Q: The target is an HMA domain-containing protein from Bacteroidota: MATLKFKTTLMCSGCVSKVQGPLDKMEGVQNWTVDTDSADKTLTVEVDNPEVGEKVTEAVKKFGFECEPA

The starting antibody Fv is: VH: EVQLVESGGGLVKPGGSLRLSCAASGFTFSDSEMNWVRQAPGKGLEWVGRIRSKAYGYPTDYAAPVKGRFTISRDDSKNTLYLQMNSLKSEDTAVYYCTTDASIRGDGNPFAYWGQGTLVTVSS VL: QSVLTQPPSVSGAPGQRVTISCTGSSSNIGGGQYVYWYQQLPGTAPKLIIYGNNKRASGVPDRFSASKSGPSASLAITGLQAEDEADYYCQSFDLDLFDVDVFGTGTKVTVL

Co-folded model of the target and the binder:
Amino acid sequence: MATLKFKTTLMCSGCVSKVQGPLDKMEGVQNWTVDTDSADKTLTVEVDNPEVGEKVTEAVKKFGFECEPA
Amino acid sequence: EVQLVESGGGLVKPGGSLRLSCAASGFTFSDSEMNWVRQAPGKGLEWVGRIRSKAYGYPTDYAAPVKGRFTISRDDSKNTLYLQMNSLKSEDTAVYYCTTDASIRGDGNPFAYWGQGTLVTVSS
Amino acid sequence: QSVLTQPPSVSGAPGQRVTISCTGSSSNIGGGQYVYWYQQLPGTAPKLIIYGNNKRASGVPDRFSASKSGPSASLAITGLQAEDEADYYCQSFDLDLFDVDVFGTGTKVTVL
């Protein structure tokens, strides 16, 4: 179990709702949250394996948002 | 016990409109994701669309074949899901199922519970 | 709309093992999205039997099992019984279709 953090462009609840489906349904993601009030719009993800982070990054980017490891 | 009961199906001509309802009980409706899934006679399952919970502000998503023609809404005070179908086509003929995650979190279980369906027939 | 490909039918005698394949792509199963399985008995609504790739839903006997490898998933039924005769669908989430759930083409299981 590991906690990963990402800098994102998820600016509002509408943006967050677009990534809800892919993140809720992603194997190895146990929990996730987005701090839309922070400067970095930090996405925090609890994962079974740190390698899941690459899939998280790819999913968020496919939905039109920037996502880079923090 | 989770229960979902669809109603409003029937026979309609092409170009017509129909409104389906789904009465829900046995779970916290306002926390749930609700979906419509359809099945043409003798065919497989096809996702139609969804409406997310109050916590997300009720956003909706639609499958391409129905986008712009179908509208999903919900009334949390009545525990009821709606599907407004406009500009109906013969390919919309199907049994329409209401489904829910029943507010269960974790493995993202989007179609945990199903109603028995309501038949919509679009025919001239 | 994307689909997950399943064989149209499989059959087995009572007591035998049958398997049902479900082939997706890198945008769904191969991209790390969960696989779910549904049983649809004749004339009834679908019922969830497997969630989270390999977890049995409440009340589902342990003769049902599932696995996932790469872009593909498999449902196995051992000790096949007459009541298992039904249509079976896999389902996953497709990342390329912007928040779209996709179902498999369906497999009819016939008990001989």
């Amino acid at each position: 179990m590991a906690t990963l953090k990402f800098k994102t462009t998820l600016m509002c609840s509408g943006c967050v709702s677009k990534v809800q489906g892919p993140l809720d349904k992603m194997e190895g993601v146990q929990n996730w949250t987005v701090d839309t009030d922070s400067a970095d719009k930090t996405l925090t993800v609890e994962v079974d394996n740190p390698e899941v982070g690459e899939k998280v990054t790819e999913a968020v980017k496919k939905f039109g948002f920037e996502c880079e490891p923090a | 016990e989770v229960q979902l009961v669809e109603s409003g199906g029937g026979l309609v001509k092409p170009g017509g409109s129909l409104r389906l309802s789904c009465a829900a009980s046995g779970f916290t409706f306002s926390d749930s994701e609700m979906n419509w899934v359809r099945q043409a006679p003798g065919k497989g399952l096809e996702w139609v669309g969804r409406i997310r919970s109050k916590a997300y502000g009720y956003p909706t998503d639609y499958a391409a074949p129905v986008k712009g023609r179908f509208t999903i809404s919900r009334d949390d005070s009545k525990n009821t899901l709606y599907l407004q179908m406009n500009s109906l086509k013969s390919e919309d003929t199907a049994v329409y199922y209401c489904t829910t995650d029943a507010s269960i979190r974790g493995d993202g279980n989007p179609f945990a519970y199903w109603g028995q369906g309501t038949l919509v027939t679009v025919s001239s | 709309q994307s689909v997950l490909t399943q064989p149209p039918s499989v059959s087995g005698a009572p007591g035998q093992r049958v398997t049902i394949s479900c082939t997706g792509s890198s945008s769904n199963i191969g991209g790390g999205q969960y696989v779910y399985w549904y049983q649809q008995l004749p004339g009834t609504a679908p019922k969830l039997i497997i969630y989270g790739n390999n977890k049995r839903a409440s009340g589902v006997p342990d003769r049902f099992s599932a696995s996932k490898s790469g872009p593909s998933a498999s449902l196995a039924i051992t000790g096949l019984q007459a009541e298992d005769e039904a249509d079976y669908y896999c389902q996953s989430f497709d990342l390329d279709l912007f928040d779209v759930d996709v179902f498999g083409t369906g497999t009819k299981v016939t008990v001989l």

A: Every structure and every effect on binding described here is computed rather than measured.

Q: With each chain numbered sequentially, what comes of methionine in place of VL Gly32 and tyrosine in place of VL Leu95?

A: Gly32 forms a backbone-to-backbone hydrogen bond with target Glu27, and Leu95 rests against target Pro22 and Ala59. The pair is predicted to diminish binding, so the starting design remains the parent sequence. No reliable pose emerges; either larger side chain might crowd the interface.

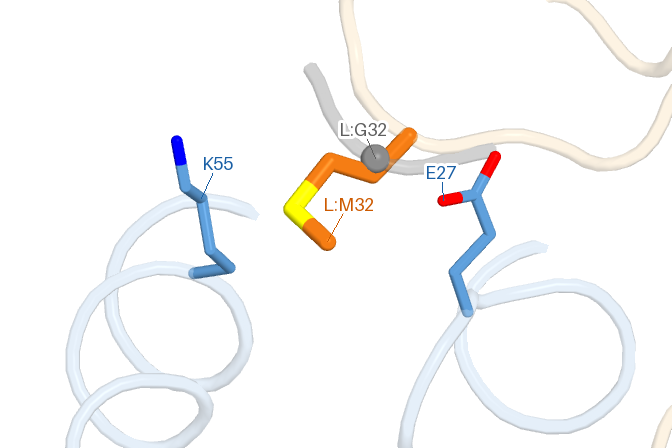
Methionine in place of VL Gly32 near target Glu27 and Lys55, with the old residue gray, the new orange and the target blue. The close-ups each come from a single predicted structure, whose polar contacts are dashed; the text goes by what most predictions agree on, which may be fewer bonds.

Q: What about serine in place of VH Gly106 and asparagine in place of VH Gly108?

A: Both glycines graze target Asp24, and Gly108 also brushes target Lys25. Predicted binding is essentially unchanged, and neither mutation is kept. Asn108 settles against Asp24, apparently to little benefit, while Ser106 finds no lasting partner.

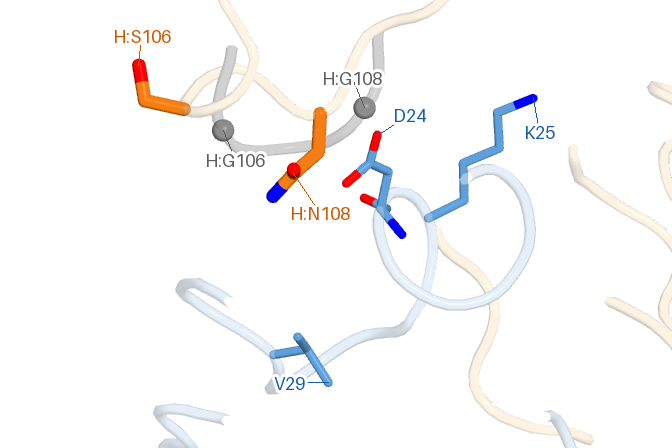
Serine in place of VH Gly106 and asparagine in place of VH Gly108, with target Asp24, Lys25 and Val29.

Q: And proline in place of VH Asp107, with glycine in place of VL Tyr36?

A: The old residues lightly touch target Asp24 and Lys25, respectively. The trial is predicted to leave binding about level, so the parent sequence stands. Neither replacement holds a contact. VL Tyr34 gains a hydrogen bond to the target's Gly28 backbone while VL Gln33 loses one to its Pro22 backbone, perhaps an even trade.

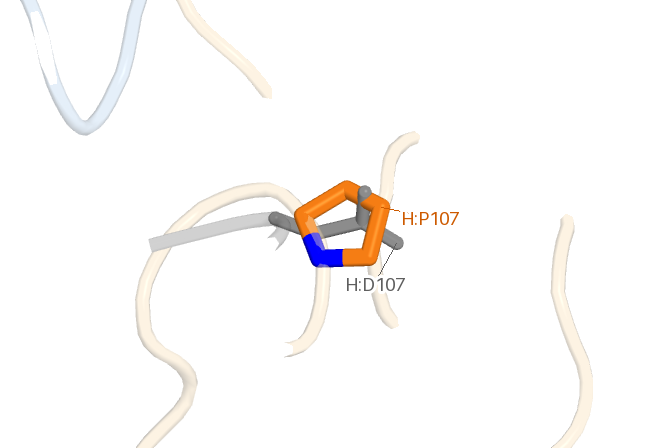
Proline in place of VH Asp107, with no target residue close enough to draw.

Q: How does histidine in place of VL Phe98 fare with glutamate in place of VL Asp101?

A: Phe98 lies against target Phe63, and Asp101 forms a salt bridge with target Lys25. These mutations are predicted to diminish binding and are dropped. The pose is uncertain, but histidine may be too polar for that contact, or glutamate too long for that bridge.

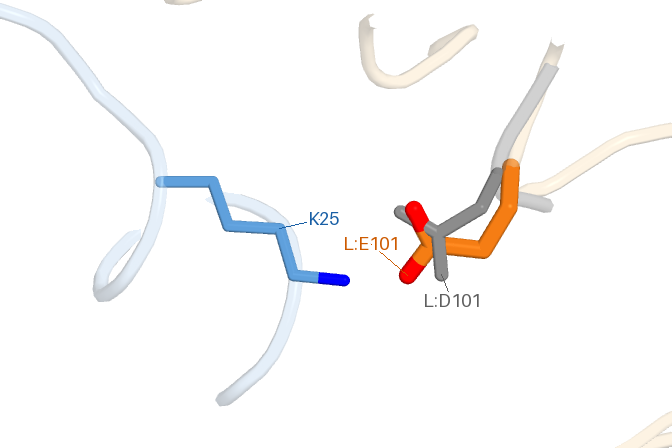
Glutamate in place of VL Asp101 beside target Lys25, overlaid on the earlier pose.

Q: What follows from tyrosine in place of VH Gly106 and asparagine in place of VL Tyr34?

A: Gly106 skims target Asp24. Tyr34 lies along target Lys25, Met26 and Glu27, bonding backbone to backbone with Lys25. This combination is predicted to boost binding greatly and becomes the parent sequence. Asn34 keeps that bond and adds another to the Lys25 backbone, while Tyr106 has no stable contact. A small amide suited to exposed backbone is the likelier explanation, though neither mutation is tested alone.

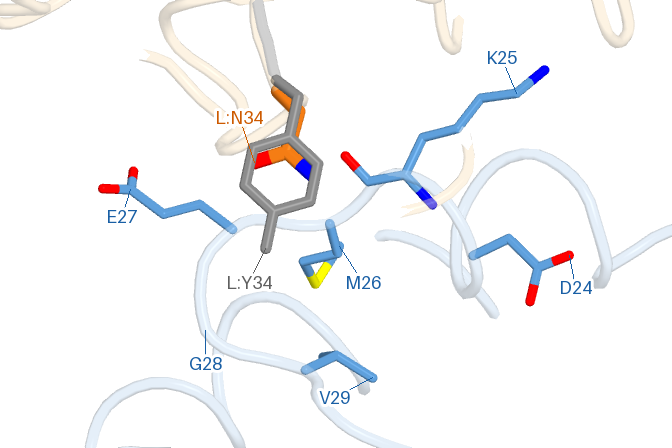
Asparagine in place of VL Tyr34, alongside target Asp24 through Val29.

Q: What about arginine in place of VL Ser27 and glycine in place of VL Phe93?

A: Ser27 has no regular partner, whereas Phe93 covers target Gly21, Pro22, Lys25 and Phe63. The change is predicted to diminish binding sharply and is discarded. No dependable pose results; removing the ring probably leaves a hole in the interface.

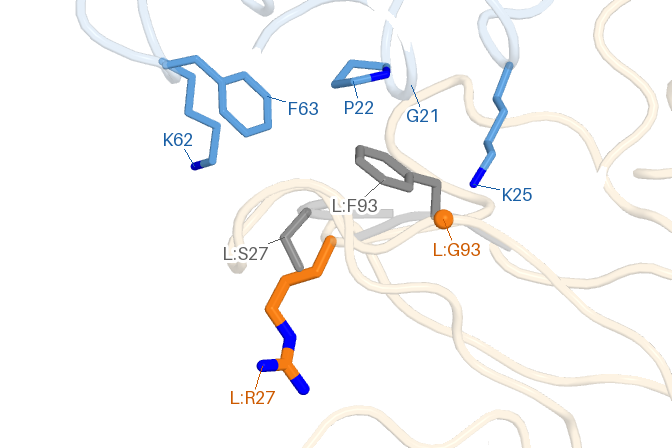
Arginine in place of VL Ser27 and glycine in place of VL Phe93, with target Gly21, Pro22, Lys25 and Phe63.

Q: And aspartate in place of VH Gly108, with tryptophan in place of VL Tyr36?

A: Both old residues brush target Lys25, and Gly108 also grazes target Asp24. Together the mutations are predicted to diminish binding greatly, so neither stays. Trp36 presses against Lys25 and VL Asn34 reaches target Glu27, but VL Gln33 loses its packing with Lys25, and VL Phe93 loses target Phe63. Asp108 sits near Asp24, so charge repulsion or the bulkier ring may disturb the fit.

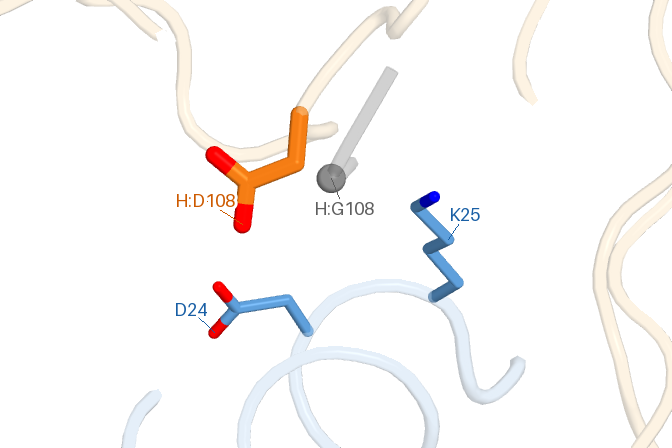
Aspartate in place of VH Gly108, near target Asp24 and Lys25.

Q: What happens with phenylalanine in place of VL Tyr36 and serine in place of VL Leu95?

A: Tyr36 just reaches target Lys25, and Leu95 now leans on target Lys62. Predicted to diminish binding severely, this pair is also set aside. Its pose is unresolved. Since an earlier trial tolerates glycine at VL position 36, losing leucine's nonpolar surface is the stronger suspect.

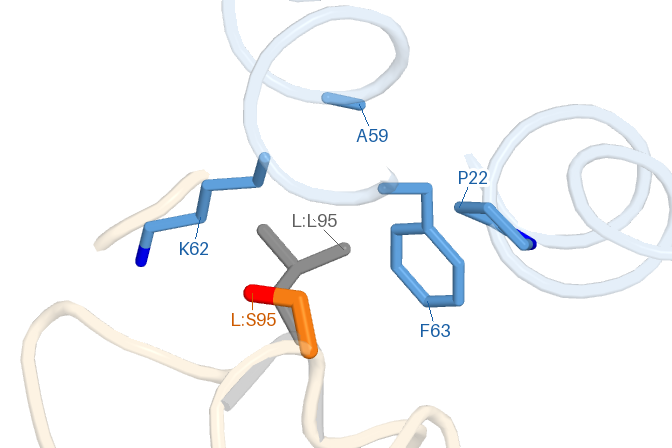
Serine in place of VL Leu95, overlaid on the earlier pose near target Pro22, Ala59, Lys62 and Phe63.

Q: How about alanine in place of VH Pro59 and glycine in place of VL Leu95?

A: Pro59 skims target Ser17, while Leu95 meets target Lys62. The trial is predicted to diminish binding steeply, and the parent sequence holds. The model cannot place this variant reliably, but lost leucine packing again seems plausible.

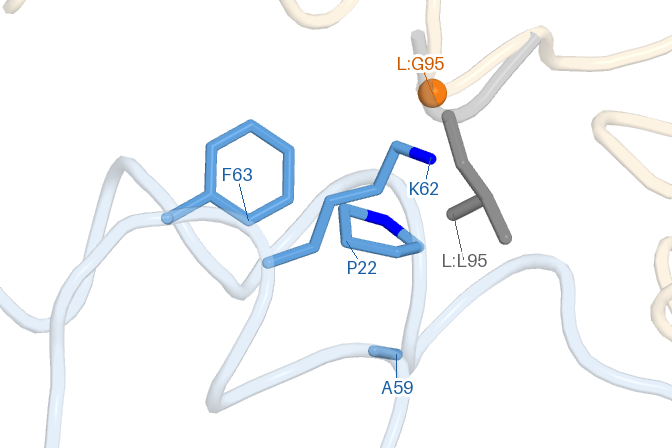
Glycine in place of VL Leu95, with target Pro22, Ala59, Lys62 and Phe63.

Q: Suppose VL takes aspartate in place of Gly31, leucine in place of Gly32, aspartate in place of Asn34 and leucine in place of Phe93?

A: Gly31 grazes target Met26 and Lys55. Gly32 and Asn34 bond to the target backbone at Glu27 and Lys25, and Phe93 covers the patch around target Pro22. The set is predicted to diminish binding greatly and is rejected. Without a trustworthy pose the cause is unclear, though the new acids might repel Glu27.

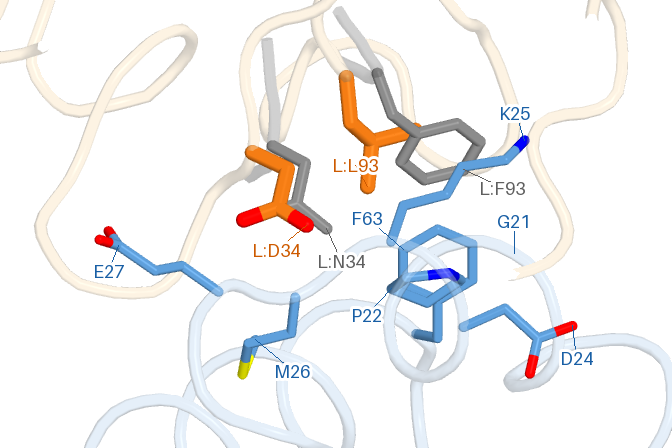
Leucine in place of VL Phe93 and aspartate in place of VL Asn34, overlaid on the earlier pose near target Pro22, Lys25, Glu27 and Phe63.

Q: What of arginine in place of VL Gly32 and proline in place of VL Asp96?

A: Gly32 pairs with the backbone of target Glu27, and Asp96 with the charge of target Lys62. These mutations are predicted to diminish binding heavily and go no further. The pose is in doubt, but proline cannot form the salt bridge, and arginine may not fit where glycine does.

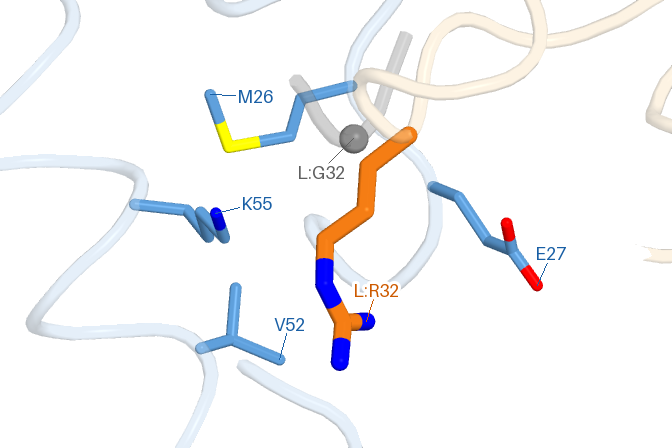
Arginine in place of VL Gly32, with target Met26, Glu27, Val52 and Lys55.

Q: What about tryptophan in place of VH Glu33, arginine in place of VH Asn109, leucine in place of VL Gln33 and asparagine in place of VL Asp99?

A: Glu33 brushes target Gln20, and Asn109 has no consistent contact. Gln33 bonds to the target's Pro22 backbone and touches its Lys25, while Asp99 grazes target Gly21 and Phe63. The set is predicted to boost binding and becomes the parent sequence.

Trp33 spreads over target Gln20, Gly21 and Asp24, Leu33 stays against Lys25, and Asn99 bonds to the target's Lys18 backbone while resting on Phe63. Arg109 remains unengaged. Elsewhere, VH Tyr56 reaches target Ser13 and Val16, and VH Asp101 gains a salt bridge to Lys25 as VH Pro110 loses contact with it. Broader coverage of the helix probably helps, but no single mutation can take the credit.

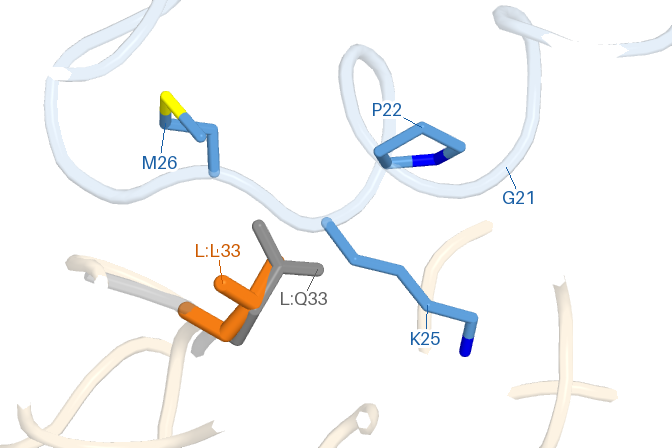
Leucine in place of VL Gln33, with target Gly21, Pro22, Lys25 and Met26.

Q: And glutamate in place of VH Asp101, with glycine in place of VH Tyr106?

A: Asp101 bridges to target Lys25, while Tyr106 lacks a steady partner. This pair is predicted to boost binding, and both are carried forward. Glu101 keeps the bridge, and the restored Gly106 bonds backbone to backbone with target Gly28 and Val29. VH Arg105 now meets target Gln30, and VH Arg109 forms a salt bridge with target Asp24. The starting design's glycine lacks those bonds, so the loop's closer fit likely depends on the other mutations now present.

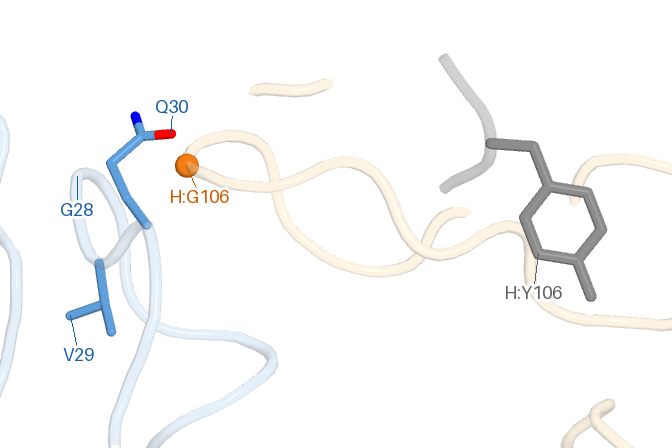
Glycine in place of VH Tyr106 near target Gly28, Val29 and Gln30, with the old binder overlaid on the new pose.

Q: What comes of tyrosine in place of VH Arg52, arginine in place of VH Gly108, lysine in place of VL Asn53 and methionine in place of VL Asn99?

A: Arg52 hydrogen-bonds to target Ser17 and Gln20, Asn53 to target Glu27, and Asn99 to target Lys18. Gly108 skims target Asp24 and Lys25. The trial is predicted to diminish binding, leaving the parent sequence in place. Tyr52 lies against Gln20 and Met99 against Lys18 and target Phe63, while Arg108 and Lys53 make only glancing contact. The replaced residues' hydrogen bonds vanish, as do those of VH Gly106, probably outweighing gains elsewhere.

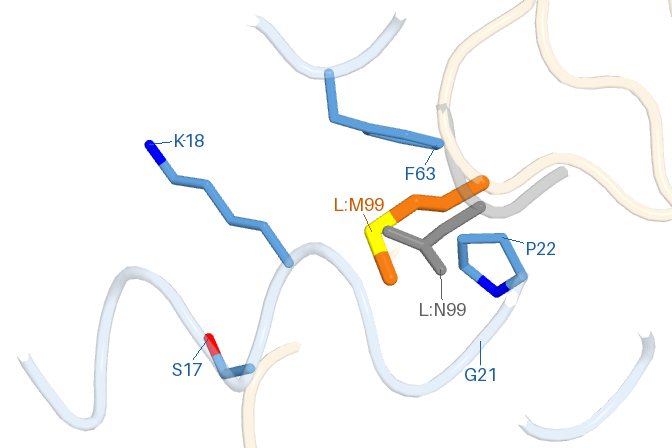
Methionine in place of VL Asn99, with target Lys18, Gly21, Pro22 and Phe63.

Q: How about isoleucine in place of VH Glu101 and tryptophan in place of VL Phe98?

A: Glu101 pairs with target Lys25, and Phe98 sits against target Phe63. The change is predicted to diminish binding greatly and is dropped. Trp98 still meets Phe63, but Ile101 hardly reaches Lys25, and VH Trp33 and Tyr56 lose some packing. The missing salt bridge is the likelier cause.

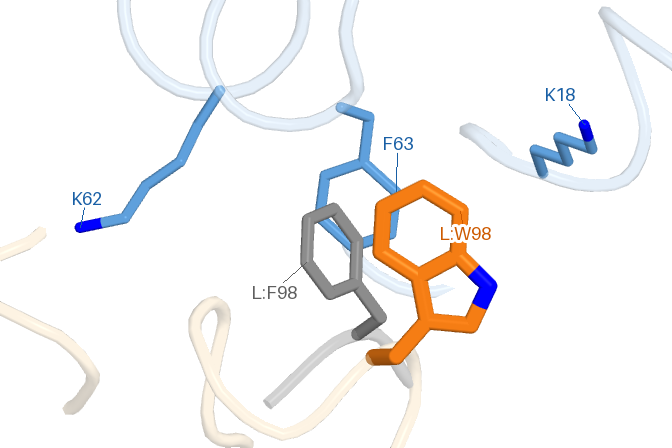
Tryptophan in place of VL Phe98, with target Lys18, Lys62 and Phe63.

Q: Which design is best overall?

A: The parent sequence carrying VH Trp33, Glu101 and Arg109 with VL Leu33, Asn34 and Asn99. Together these are predicted to boost binding greatly over the start, with a confidently modelled interface.

Its sequence is: VH: EVQLVESGGGLVKPGGSLRLSCAASGFTFSDSWMNWVRQAPGKGLEWVGRIRSKAYGYPTDYAAPVKGRFTISRDDSKNTLYLQMNSLKSEDTAVYYCTTEASIRGDGRPFAYWGQGTLVTVSS VL: QSVLTQPPSVSGAPGQRVTISCTGSSSNIGGGLNVYWYQQLPGTAPKLIIYGNNKRASGVPDRFSASKSGPSASLAITGLQAEDEADYYCQSFDLDLFNVDVFGTGTKVTVL

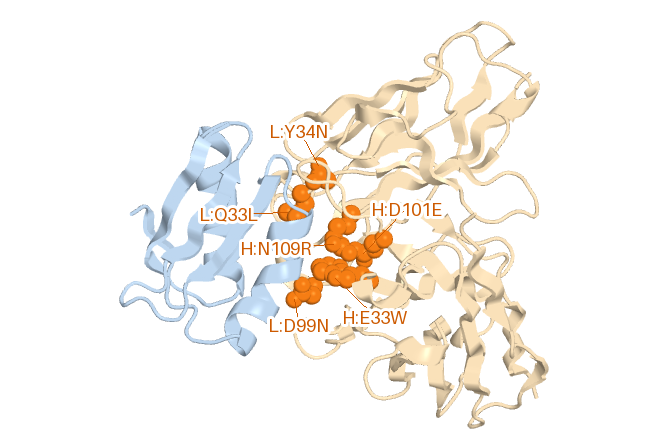
The whole final complex, with the target pale blue, the binder pale orange and side chains that differ from the start as orange spheres.

Q: What does this target want from a binder?

A: The predictions favor surrounding target Lys25, with acids at VH 101 and VL 101 for its charge and a small amide at VL 34 for its backbone. They favor aromatic or nonpolar cover over the helices, from VH Trp33 and Tyr56 and VL Phe93, Leu95 and Phe98. Around these, VH Arg109, VL Lys68 and VL Asp96 complement the charges of target Asp24, Glu27 and Lys62. VH Arg52, VL Asn53 and VL Asn99 supply hydrogen bonds, and glycines at VL 32 and VH 106 pair with the target's backbone.

Because the mutations come in groups, the cautions are inferences: avoid enlarging VL Gly32, shrinking VL Phe93 or Leu95, placing an acid beside target Asp24, or trading salt bridges and hydrogen bonds for bulk.